Minibinder designs against a Strongyloididae MIT_C domain-containing protein

Target sequence: MPDKVDEYISDARKFIVQGKAFEDDGKAKDASDAYLQVCLILQKALKELNQNDQRRAPVNKVLVEYTDKVEKLRGCYVSSKILNETIEINEDDKGYPFSKIFGRCIDDTTTAVRIEDPYIKSKSQTINFAVFCEFLVKNAKNLKMISLKTSATECNDIVQNLKESLAERNIVLDINYGEFHDRLIRFNNGWEVDLGRGLDIYKYSAPGSIGFTDYSFRKCKKNRIRIFKILQ

Starting binder: NRLKKIIRDLFDDIAAAIKILSPDLAKRYREKLQIARDFFDSGGNDYEEKEVTVRLAFFLLFNIRDELREEAQ

This is the structural model for those sequences.
């Protein structure tokens, strides 16, 4: 037990020497990689130490120190998203098709879209999701993947038809059912859209009425949508 | 817990990106992703150890994401 921990500490010291040499040479990435190895080794050492071992405190202090060094060298931040726009939709407003809301988020680099929306259960909600997928197919020329996190659906046949239709276009629809609470859409190119009501934006439109197929004419529910751009 | 949410989102993004890779690349990155998951799930015995574990999982995932972005170019 103690011999293994002393071995880990010795190995960590070797990476500290390497990391400092890289840092002195201005090789920040190589330095941070070496310091990350220090952190990983010391974490293993902590797992081997009994709670009362006197070495825990100094090992933990060094671990925190080098975790901080990795952060500084990488410039990594917990969040760096920038609010681009807030869209305030009043009850019964029109002129908010998916292209208006999400069009800025799609370019030639858009290959994957992740949707978190716990309320894609009913037939109308499931059809609305399918219409959103169709919007993505129409506008994202390089789309490869759509990922959905939601609760259980009542309309497995619609979902299956959608999966098959997307697969014909070499697009994977990956659905994960569970207890998800967020309502957001994230694009692999760094756009993120927080949705107050998820995709449940539109009011009912009777078949054959104006706005049934073209959402630009649909009345909307009161909603707030925030569009973010992730730096880096 | 803000950082944990970011980490879970990174796990999901990386897992999705792996699914569209060739079989050999997908296997390699699944192994790397499992290492990060083991760190994220392991936790420590006190507050500082738990926080550091979460930060380390973030850096492992960040490295995997950067590698996947380079592979896509």

Every structure and binding outcome described here was predicted by computation, and none was measured.

Round 1. L3I/V52P/L56V/L60F changed one residue in the binder's first helix and three in its third. The starting design could not be placed reliably on the target, so the old residues had no known partners. The variant was predicted to bind more weakly and was dropped. It too lacked a dependable pose, leaving no contacts to explain the result. Proline may have disturbed the third helix, but its effect could not be separated from the others.

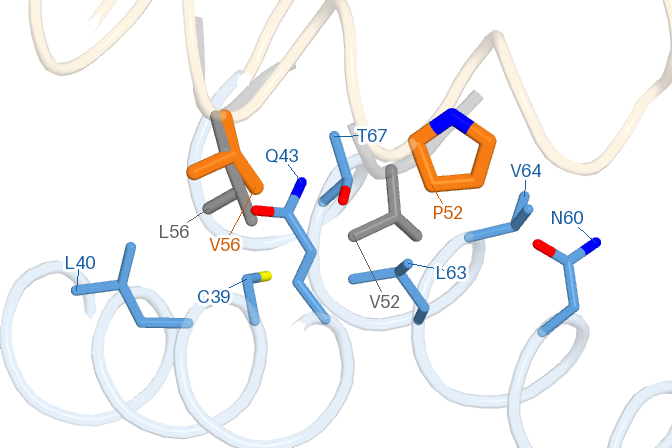
L56V and V52P near target Cys39, Gln43 and Leu63, with old side chains in gray, new ones in orange and target residues in blue. Only one of the repeated predictions is pictured each time, with dashes for its possible hydrogen bonds; the discussion ignores those that don't recur across predictions.

Round 2. F62L replaced a third-helix phenylalanine, likewise without established contacts, in the starting design. Predicted binding tightened, and this variant became the current lead. The binder now had a credible pose, with Leu62 against target Arg74. A smaller, nonaromatic side chain probably let the helix settle beside the arginine's hydrocarbon stem.

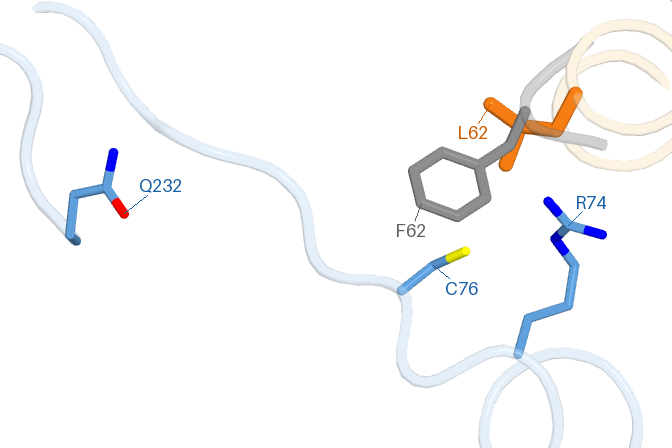
F62L with target Arg74, Cys76 and Gln232.

Round 3. F59L fell one helical turn earlier, where binder Phe59 rested on target Leu36, Val70 and Glu71. The design was predicted to bind more tightly, and the replacement was kept. Leu59 retained the Val70 and Glu71 contacts but no longer reached Leu36. Elsewhere, binder Asn45 gained packing and a hydrogen bond with target Gln51, while binder Asn63 lost its hydrogen bond to target Asp33. Leucine may have fitted this largely nonpolar patch better than a rigid ring, allowing the binder to shift.

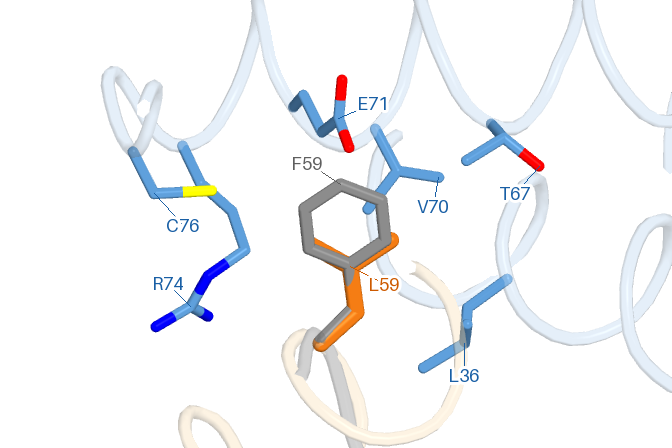
F59L among target Leu36, Val70 and Glu71.

Round 4. R2E reversed the charge of binder Arg2, which only grazed target Ser80 and Lys81 from the first helix. Predicted binding was essentially unchanged, so the current lead stayed. Glu2 found no lasting partner, despite the lysine nearby. The position seemed too peripheral for its charge to matter.

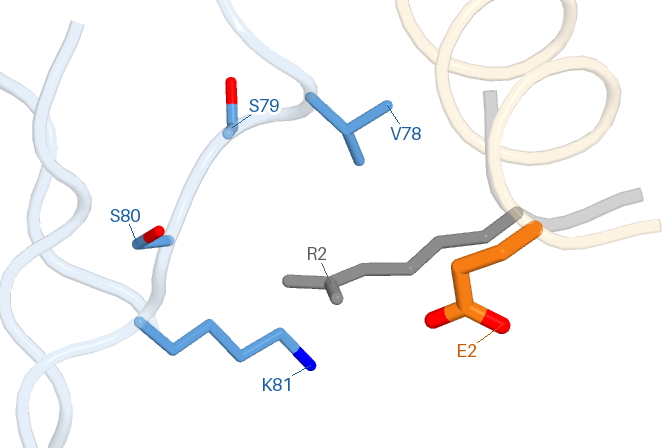
R2E beside target Ser80 and Lys81.

Round 5. L62W put the largest aromatic side chain in place of binder Leu62, which lay against target Arg74 and Cys76. This variant was predicted to bind more weakly and was set aside. Trp62 touched only Cys76, and the salt bridge from binder Asp66 to target Arg74 disappeared, as did the Asn45 hydrogen bond. New contacts from binder Thr53 to target Gln43 and binder Phe58 to target Cys76 evidently did not compensate. The bulky ring probably nudged the helix away from Arg74.

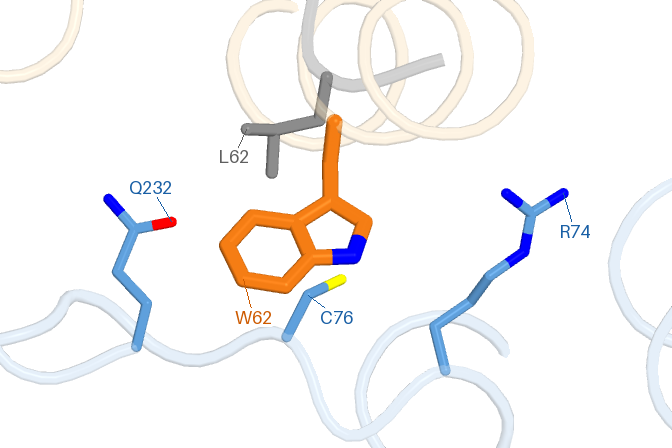
L62W with target Arg74 and Cys76.

Round 6. L3V/L59M altered binder Leu3, which touched target Val78, and binder Leu59, which sat on target Val70 and Glu71. The pair made little difference to predicted binding and was not adopted. Val3 still met Val78, while Met59 kept both of leucine's partners and added target Leu36 and Cys76. Binder Thr53 and Asn63 also gained hydrogen bonds. Position 59 apparently tolerated another flexible aliphatic residue, although the wider set of contacts brought no net benefit.

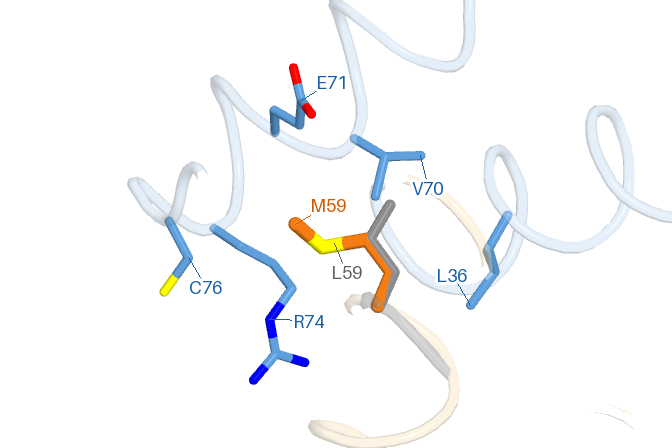
L59M among target Leu36, Val70, Glu71 and Cys76.

Round 7. K5Q/L62F neutralized binder Lys5, a salt-bridge partner of target Asp182, and restored phenylalanine where binder Leu62 contacted target Arg74 and Cys76. Weaker binding was predicted, and neither replacement was retained. Gln5 had no stable contact, and Phe62, like tryptophan, reached only Cys76. The lost salt bridge may have contributed, but rounds 2 and 5 suggested that an aromatic residue at 62 was a handicap by itself.

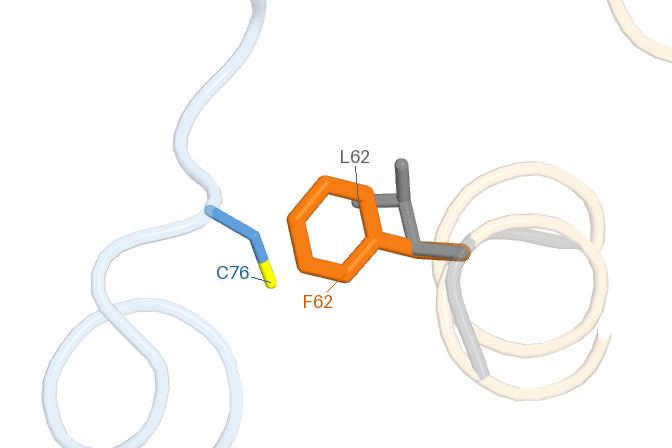
L62F next to target Cys76.

Round 8. R2Q placed a neutral amide where binder Arg2 brushed target Ser80 and Lys81. The variant was predicted to bind about as well as the current lead, which remained in place. Gln2 made no persistent contact, and the distant Asn45 hydrogen bond lapsed without apparent cost. Positive, negative and neutral residues had now performed alike at position 2.

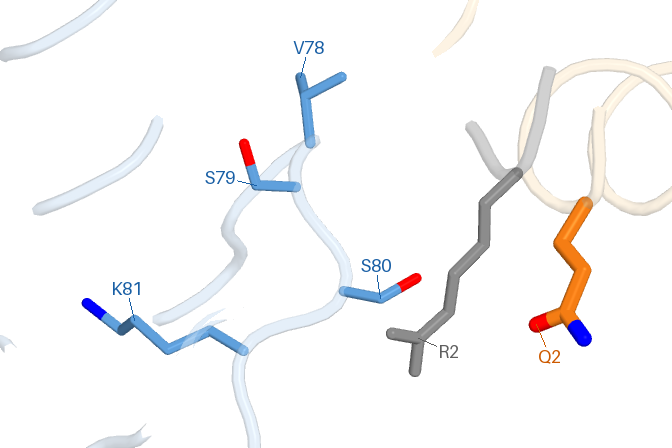
R2Q beside target Ser80 and Lys81.

Round 9. R55I replaced binder Arg55, a third-helix residue that lay across target Thr67 and formed salt bridges with Asp68 and Glu71. The design was predicted to bind far more weakly and was discarded. It no longer had a reliable pose at all. Isoleucine lacked both the reach and the charge to engage the two carboxylates, so this single replacement implicated the arginine as an anchor.

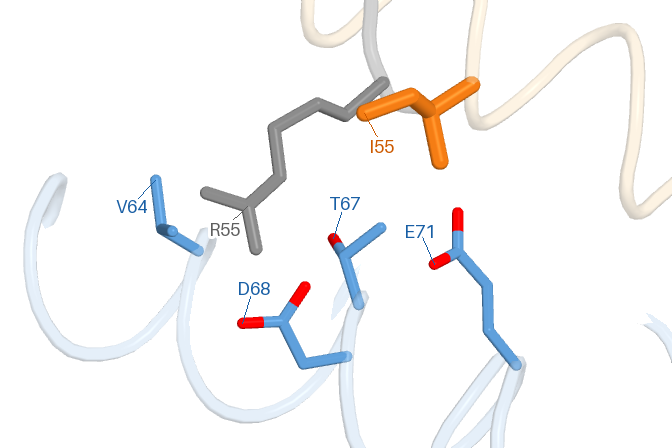
R55I facing target Thr67, Asp68 and Glu71.

Round 10. L56I exchanged binder Leu56, in contact with target Cys39, for its beta-branched isomer. The prediction showed no real change in binding, and leucine stayed. Ile56 kept Cys39 and added target Leu63, while the Asn45 hydrogen bond was again lost. This nonpolar site seemed to accept either shape.

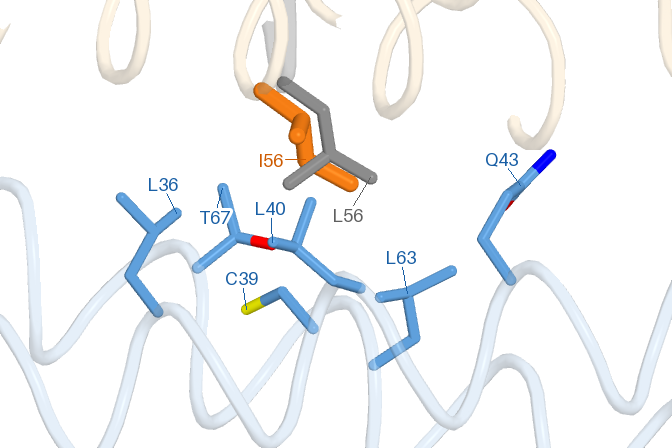
L56I with target Cys39 and Leu63.

Round 11. R65T removed the charge of binder Arg65, which sat close to the similarly positive target Arg74. Predicted binding held level, and the replacement was not carried forward. Thr65 had no regular contact with the target. Any repulsion had probably been mild, since exposed arginines can move apart.

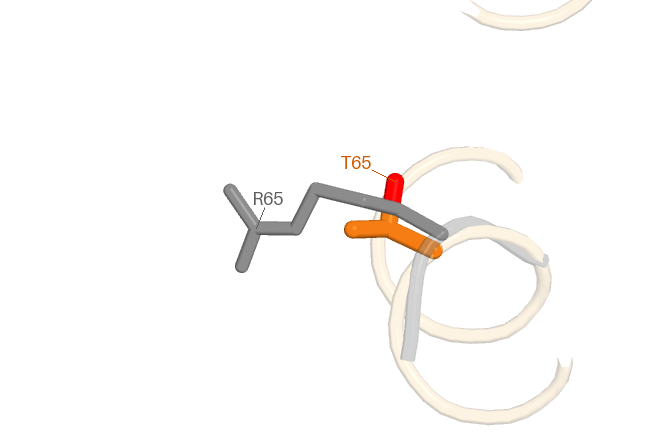
R65T, with no target residue near enough to be drawn.

Round 12. V52T/L56V/L60Y/N63S reworked the binder's third helix. Val52, Leu56 and Leu60 had touched target Leu63, Cys39 and Leu40, respectively, and Asn63 had donated or accepted a hydrogen bond with target Arg74. The combination was predicted to bind more tightly and took over as the current lead. Thr52, Val56 and Tyr60 kept those packing partners, Val56 added target Gln43, and Ser63 merely skimmed target Leu36. Binder Thr53 gained a hydrogen bond to Gln43, while Asn45 lost its hydrogen bond and Leu62 its packing against Arg74. The helix may have seated better overall, but no single replacement could be credited. L56V had also been in round 1, with different companions and the opposite result.

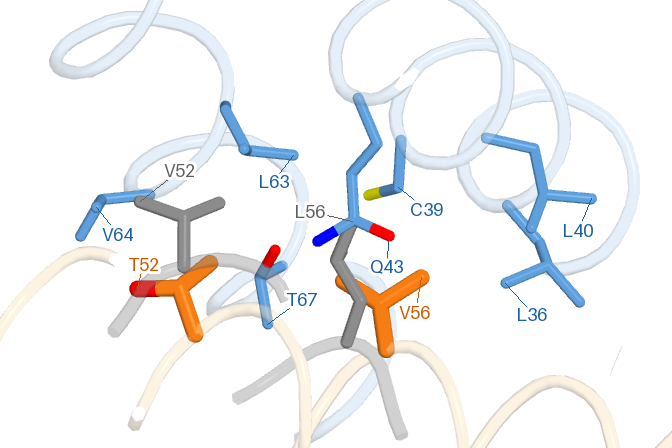
L56V and V52T near target Cys39, Gln43 and Leu63.

Round 13. F39L/T53Q changed binder Phe39, which reached from the second helix to target Leu40, Gln43 and Lys44, and binder Thr53, hydrogen-bonded to Gln43. Tighter binding was predicted, and both replacements were kept. Leu39 contacted only Gln43, and Gln53 scarcely met that residue. The contacts had thinned and did not explain the gain; relief of crowding around Gln43 was one possibility.

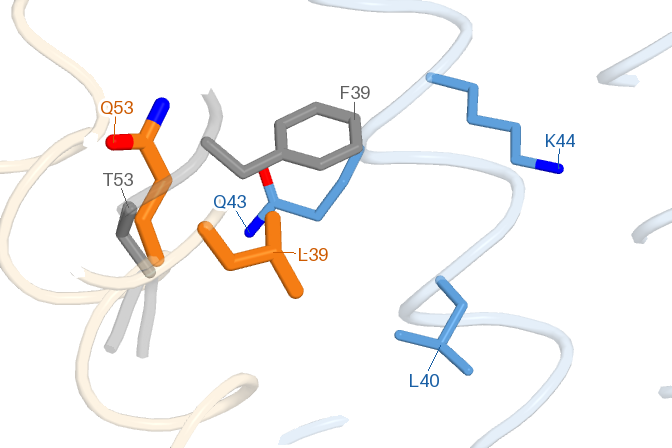
F39L and T53Q around target Leu40, Gln43 and Lys44.

Round 14. D12Q/E49D/R55E/R65S altered four charged binder residues. Asp12 had formed salt bridges with target Arg114 and Lys149, Glu49 with target Arg56, and Arg55 with target Asp68 and Glu71, while Arg65 lightly touched target Gln232. Predicted binding fell sharply, and the current lead stood. The binder adopted a different pose, in which Glu55 met target Gln37 and Lys44, Asp49 lay on target Lys47 near the like-charged Glu48, and Ser65 hydrogen-bonded to target Lys29. Gln12 was left without a partner. Given round 9, reversing the charge at 55 was a likely cause, though the other lost salt bridges could also have mattered.

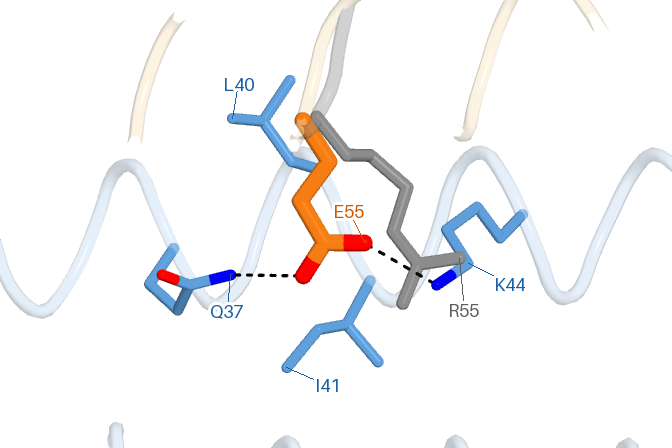
R55E with target Gln37 and Lys44.

Round 15. G43P replaced binder Gly43, in the loop between the second and third helices, which had no consistent target contact. The variant was predicted to bind more tightly and was retained. Pro43 made no steady contact either, but nearby binder Asn45 now packed against target Gln51 and Arg56. Proline probably stiffened the loop in a shape that presented Asn45 to them.

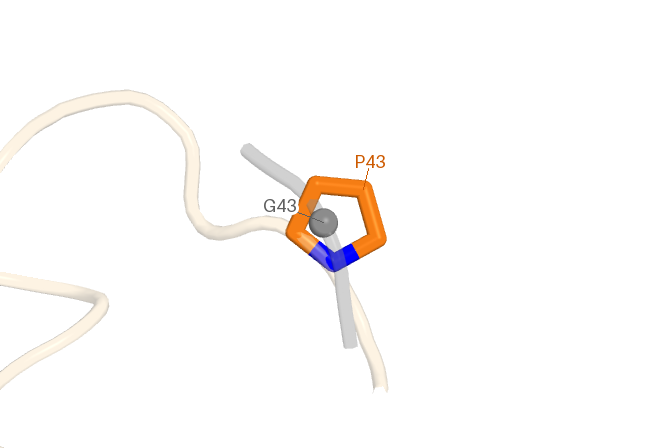
G43P, with no target residue close enough to be shown.

The round 15 design was the best overall, with a confidently modelled interface and far tighter predicted binding than the start. It carried F39L/G43P/V52T/T53Q/L56V/F59L/L60Y/F62L/N63S.

Final binder: NRLKKIIRDLFDDIAAAIKILSPDLAKRYREKLQIARDLFDSPGNDYEEKETQVRVAFLYLLSIRDELREEAQ

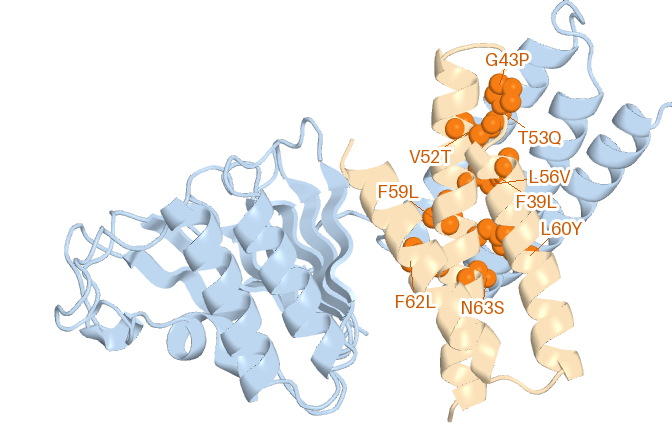
The final complex, with the target in pale blue, the binder in pale orange and side chains that differ from the start as orange spheres.

The predictions favored a binder whose third helix lay along the target's helical face. The clearest requirement was a long, positive side chain at binder position 55, where arginine paired with target Asp68 and Glu71. Around it, binder Thr52, Val56 and Tyr60 covered target Leu63, Cys39 and Leu40, with branched aliphatic residues suiting position 56. Leucine was favored over phenylalanine at 59, against target Val70 and Glu71, where methionine also seemed acceptable, and over both aromatics tried at 62, beside target Cys76.

Further salt bridges joined binder Glu49 to target Arg56, Asp66 to Arg74, Lys5 to Glu116, and Asp9 to Arg114 and Arg186, though none of these binder residues was varied alone. Binder Ile6 covered target Val78, and Leu39 met target Gln43. Proline at loop position 43 was favored, while positions 2 and 65 appeared permissive. The predictions argued against aromatic bulk at 59 and 62 and, most strongly, against giving up the arginine at 55.